# Fitting a helical minibinder to a phosphodiesterase

The binder covers a surface of 2',3'-cyclic-nucleotide 2'-phosphodiesterase made mostly of loops, with a few helical residues alongside. Exposed backbone, hydrophobic side chains and charged groups all lie within reach of its 91 residues and three helices.

Target sequence: MRVLMIGDVVGRPGRKAVRELLPPLLQEHRPDLVVANGENAAGGNGITPDIAGELFAGGIDILTMGNHVWDKREAMTLLEEDERIVRPANYPAGTPGRGYTLVKAKENLQVGIINLSGRVFLAPLECPFRLGRRLAEEIGALTRIILVDFHAEATSEKVALGWYLDGLVSAVIGTHTHIQTADARVLPQGTAYITDVGMTGPRDSVLGVKTELIVKKFLTQLPVRFEVAGGIIQLEAVLIDIDPGTGRATAIQRLQHYGPA

Starting binder: RSEEEVIDEHNAILEEHLDRLEEAFAERDRFRSANEFSREQERLKRELMEEVDRVLAGMDPDFADDLELEANMIFDFRMRMYLEEFIALRQ

Every structure here is a computer model, and each effect on binding is predicted from those models, not measured. Each trial alters the working design, meaning the best binder so far, and is compared with it.

1. With N35F, D53Y and D65N, the design is predicted to bind far worse. No reliable pose emerges, so only the old contacts offer clues. Binder Asn35, on helix 2, hydrogen bonded to the backbone of target Phe121, which a phenylalanine side chain cannot do. Binder Asp65, on helix 3, paired with target Arg15 through a charge that asparagine lacks. Binder Asp53 only grazed the target. The starting design stays.

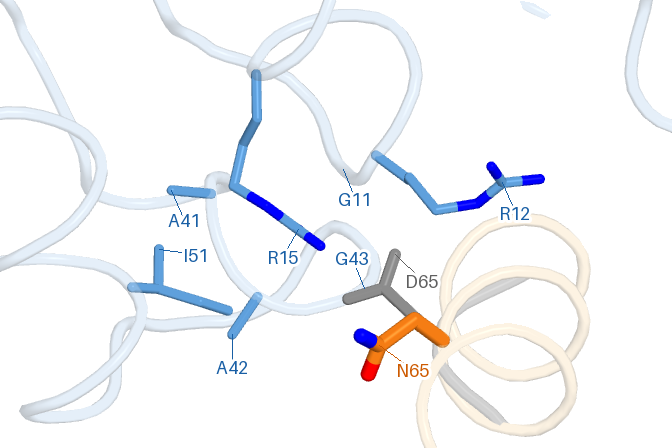
D65N, laid onto the earlier pose near target Arg12, Arg15 and Gly43, with the old side chain gray, the new one orange and target residues blue. The close-ups each come from a single predicted structure, whose polar contacts are dashed; the text follows the consensus of the predictions, so the two can differ.

2. D62Q, on helix 3, gives a poorer predicted binder. Both side chains rest against target Arg12, and binder Arg78 gains a hydrogen bond to the backbone of target Val224, so the contacts do not explain the drop. Removing a negative charge beside an arginine may be the cost. Asp62 is kept.

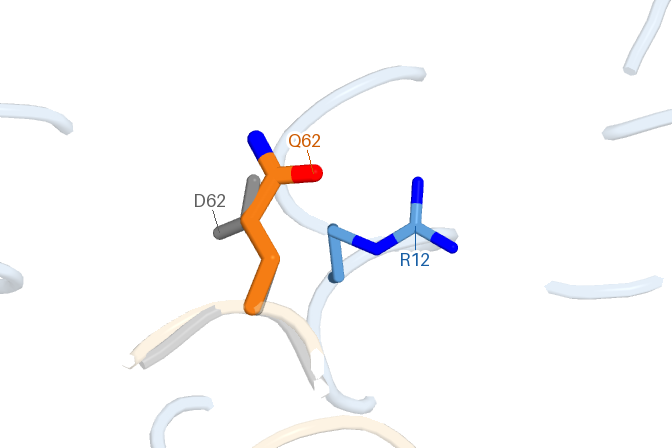
D62Q beside target Arg12.

3. The predicted effect of E70L is positive. On helix 3, glutamate lay against target Val228, while leucine reaches Phe226 and Glu227 as well. A nonpolar side chain probably suits this largely hydrophobic spot better than an acid, enough to outweigh lost contacts such as binder Asn11's hydrogen bond to target Arg225. Leu70 enters the working design.

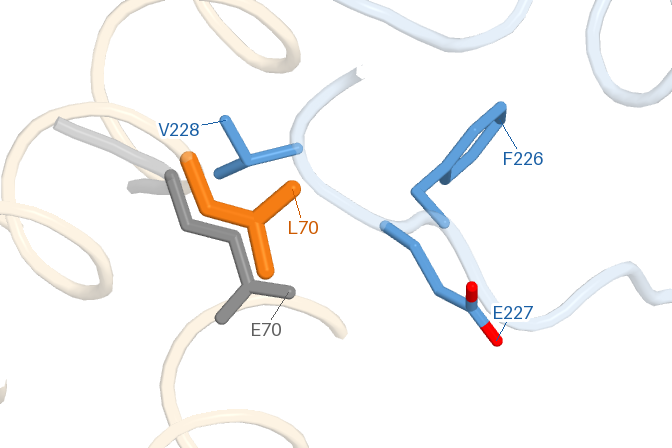
E70L with target Phe226, Glu227 and Val228.

4. Together, S38A, K45R and R78M are predicted to be advantageous. On helix 2, Ala38 packs against target Phe121, which serine only brushed. Binder Arg45 hydrogen bonds to target His68 and forms a salt bridge with Asp71, where lysine made little contact. On helix 3, Met78 removes a positive charge that sat close to target Lys217. Each is chemically plausible, but their contributions cannot be separated. All three are carried forward.

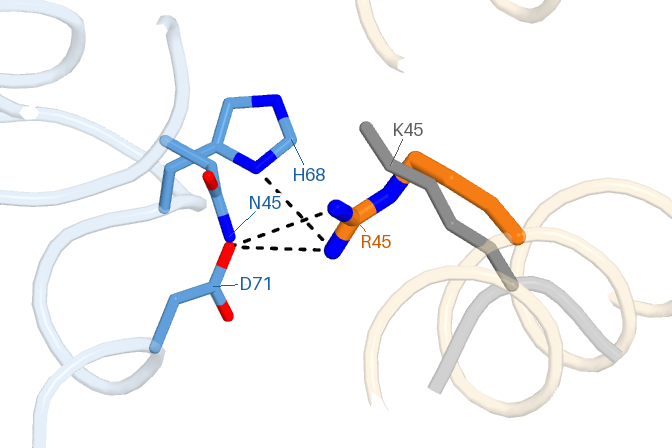
K45R among target Asn45, His68 and Asp71.

5. Combining A34V, L69Y and M73T makes predicted affinity much lower. Binder Val34 meets target Phe121 just as alanine did. On helix 3, Tyr69 trades target Pro13 for Val10, Pro202 and Val228, while Thr73 gives up methionine's packing against target Pro202 and Leu207. The bulky ring and short polar neighbor may fit this patch poorly, and helix 1 also loses bonds to target Arg225 and Phe226. None of these changes is kept.

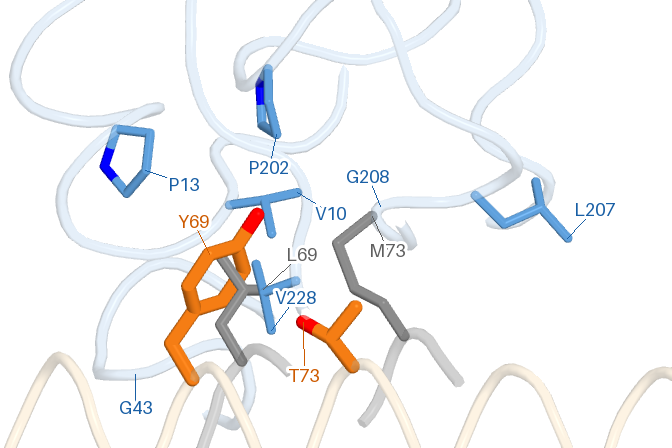
L69Y and M73T near target Val10, Pro13, Gly43, Pro202, Leu207 and Val228.

6. The variant carrying E15N, I74A and M79R is predicted to bind better. On helix 1, Asn15 replaces a salt bridge to target Lys217 with a hydrogen bond, and also reaches Pro223 and the backbone of Val224. Binder Asp19 takes over the salt bridge, and binder Leu18 and Glu22 gain contacts. On helix 3, Ala74 gives up isoleucine's contact with target Phe226, perhaps making room for helix 1. Binder Arg79 pairs with target Glu153, where methionine had no lasting partner. The trio joins the working design, with the credit shared.

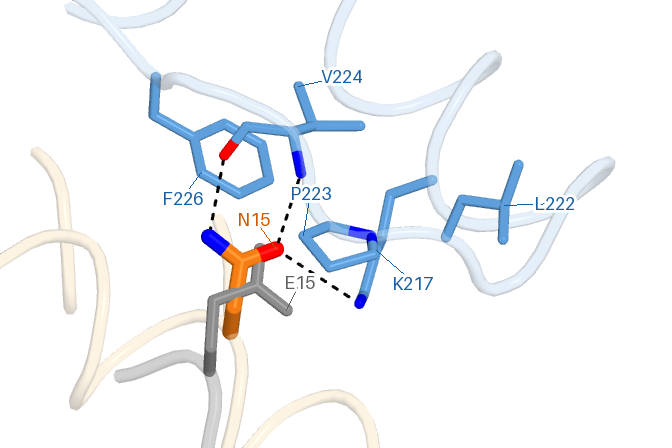
E15N alongside target Lys217, Pro223, Val224 and Phe226.

7. N15V, N35V and E68Y are predicted to be very damaging as a set. Valine's side chain cannot hydrogen bond, and neither binder position 15 nor 35 stays in steady contact with the target. Tyr68, on helix 3, still lies against target Gly43 but loses glutamate's salt bridge to Lys72. Stripping polar anchors from all three helices is a likely explanation. The working design stands.

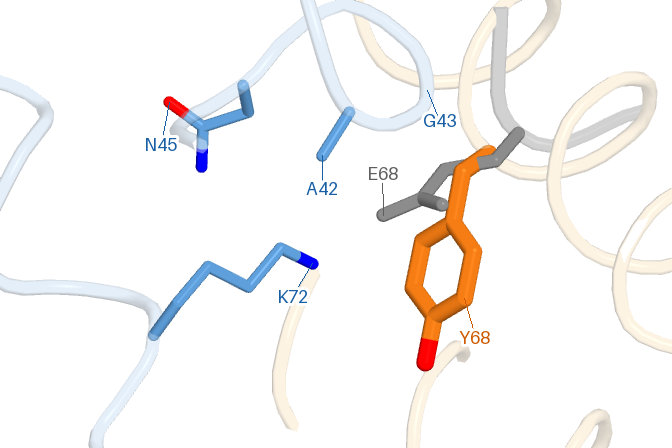
E68Y near target Gly43, Asn45 and Lys72.

8. Predicted affinity is far lower with M49Q, E68Q and A74K. Gln49, on helix 2, adds a hydrogen bond to target Asn45, while binder Gln68 holds target Lys72 through a hydrogen bond in place of a salt bridge. Binder Lys74 bonds to the backbone of target Phe226, and binder Asn11 loses its own bond there, along with its packing on target Arg225. The long lysine may be displacing helix 1. The set is dropped.

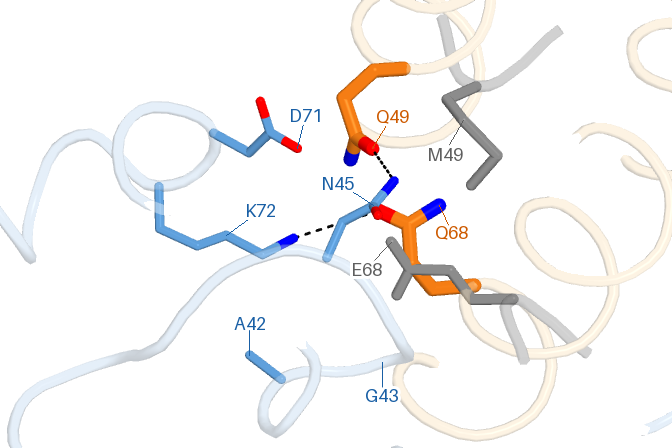
E68Q and M49Q with target Gly43, Asn45, Asp71 and Lys72.

9. E22Y is predicted to be tolerated, with about the same affinity. Glutamate and tyrosine both lean on target Gln221 from helix 1, suggesting that this contact needs neither a charge nor a ring. Glu22 remains.

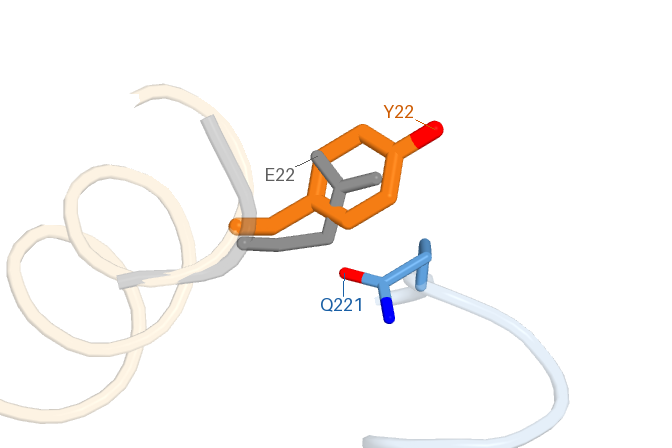
E22Y next to target Gln221.

10. M49Y, D66P and E68R yield a much poorer predicted binder. Binder Tyr49 gains hydrogen bonds to target Lys72 and the backbone of Asp71. However, binder Arg68 puts a positive charge where glutamate paired with that lysine. Binder Pro66 loses the salt bridge to target Arg12 and may distort helix 3. Although binder Asp62 picks up Arg12, binder Asp65 lets go of both target Arg12 and Arg15. Nothing is carried forward.

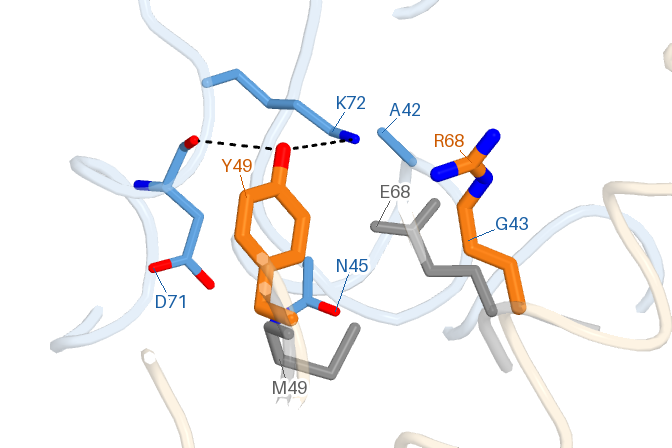
E68R and M49Y around target Gly43, Asn45, Asp71 and Lys72.

11. With N11Q, predicted binding is essentially unchanged. The longer amide on helix 1 preserves the contact with target Arg225 and the hydrogen bond to the Phe226 backbone, and adds packing against Phe226. Elsewhere, binder Arg80 loses its salt bridge to target Glu153. Either amide seems to serve, and Asn11 stays.

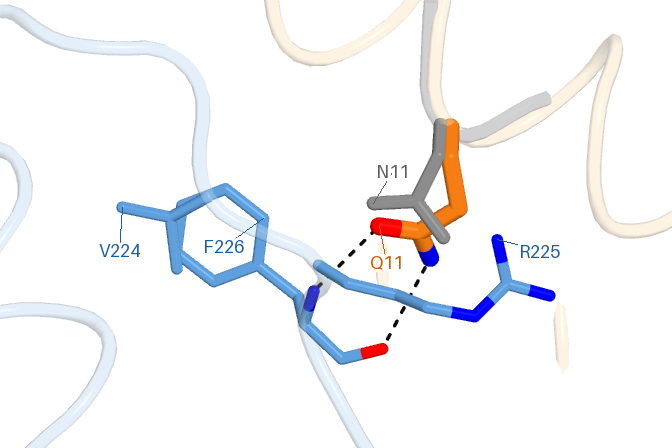
N11Q beside target Val224, Arg225 and Phe226.

12. For E4Q, M49A and A74G, the predicted effect is negative. Gln4, on helix 1, loses glutamate's salt bridge to target Arg225, and binder Ala49 gives up a marginal contact with target Asn45. Binder Gly74 skims target Val209 and Ile214 as alanine did, but glycine tends to loosen a helix. The missing charge and added flexibility could both contribute. The changes are set aside.

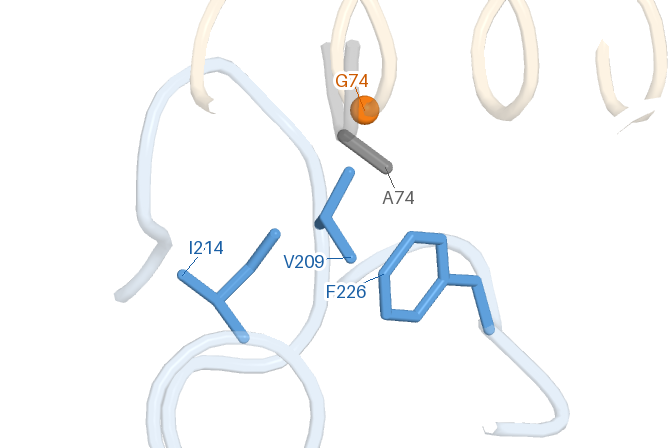
A74G near target Val209, Ile214 and Phe226.

13. A design with E4Q, L67K and R79E is predicted to bind much worse. Binder position 4 again loses target Arg225, and Lys67, on helix 3, drops leucine's light touch on target Val228. Binder Glu79 breaks the pairing with target Glu153 and would be expected to repel it. The pose shifts, and helix 1 loses further bonds to target Lys217, Arg225 and Phe226. The working design is retained.

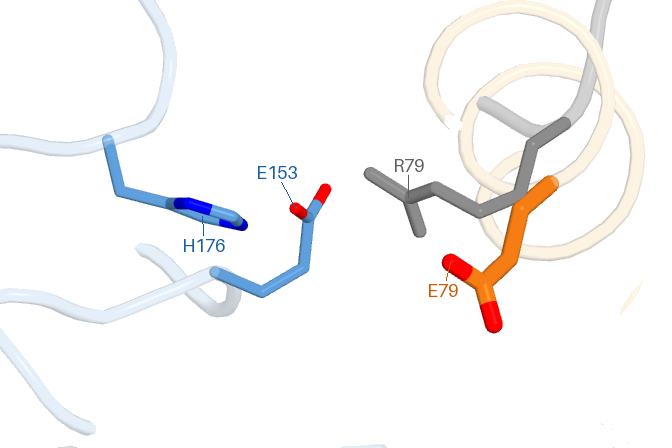
R79E with target Glu153 and His176.

14. Introducing L14P, A74P and L83G leaves predicted affinity far lower. The variant has no dependable pose, so its contacts are unknown. Binder Leu14 had packed against target Phe226, and binder Leu83 against target Phe121. Losing both leucines while placing prolines in helices 1 and 3 probably harms the fold as well as the interface. These changes are discarded.

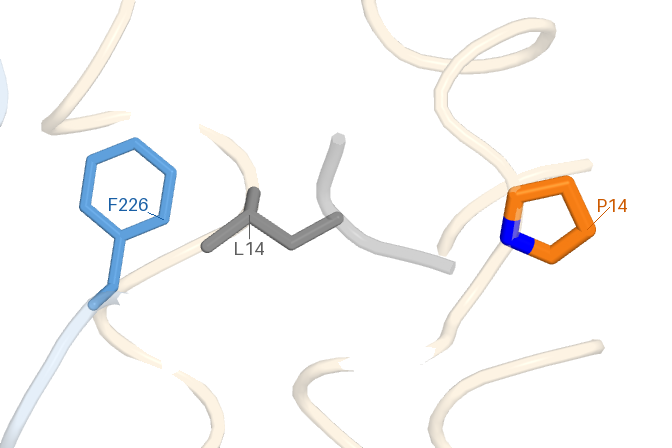
L14P, laid onto the earlier pose beside target Phe226.

The best design overall is the one from trial 6, carrying E15N, S38A, K45R, E70L, I74A, R78M and M79R. It is predicted to bind far better than the start, with a confidently modelled interface.

Final binder: RSEEEVIDEHNAILNEHLDRLEEAFAERDRFRSANEFAREQERLRRELMEEVDRVLAGMDPDFADDLELLANMAFDFMRRMYLEEFIALRQ

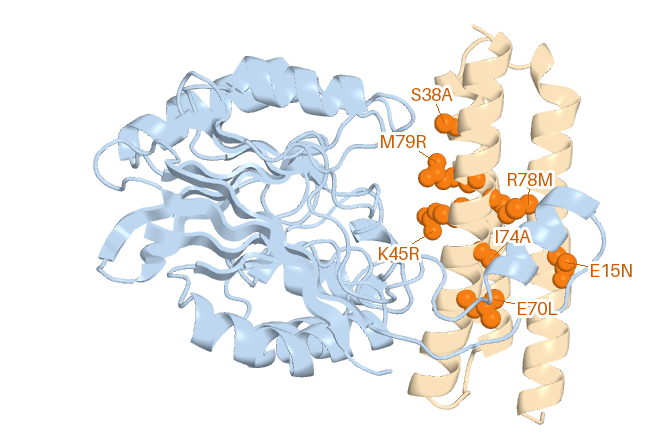
The whole final complex, with the target pale blue, the binder pale orange and side chains that differ from the start as orange spheres.

The predictions favor nonpolar side chains over the target's exposed phenylalanines. Binder Leu14, Leu18 and Leu70 cover target Phe226, with Leu70 the only gain traced to a single change. Binder Ala34, Ala38, Leu83 and Ile87 meet target Phe121, while binder Phe77, Met78, Met81 and Tyr82 cover the patch around target Ile214 and Phe218. Alanine at binder position 74 appears compatible with close packing by helix 1.

Around these patches, the models favor complementary charge: acids at binder positions 4 and 8 for target Arg225, at 19 for Lys217, at 62, 65 and 66 for Arg12 and Arg15, and at 68 for Lys72. Binder arginines at 45, 79 and 80 answer target Asp71 and Glu153. Amides at binder positions 11, 15, 35 and 72 hydrogen bond to exposed target backbone, and there is some latitude at 11 and 22.

The predictions argue against neutralizing or reversing paired charges, replacing those amides with hydrophobic residues, and putting proline or glycine inside the helices. Most of these warnings come from combined changes, so they apply more firmly to the pattern than to any single position.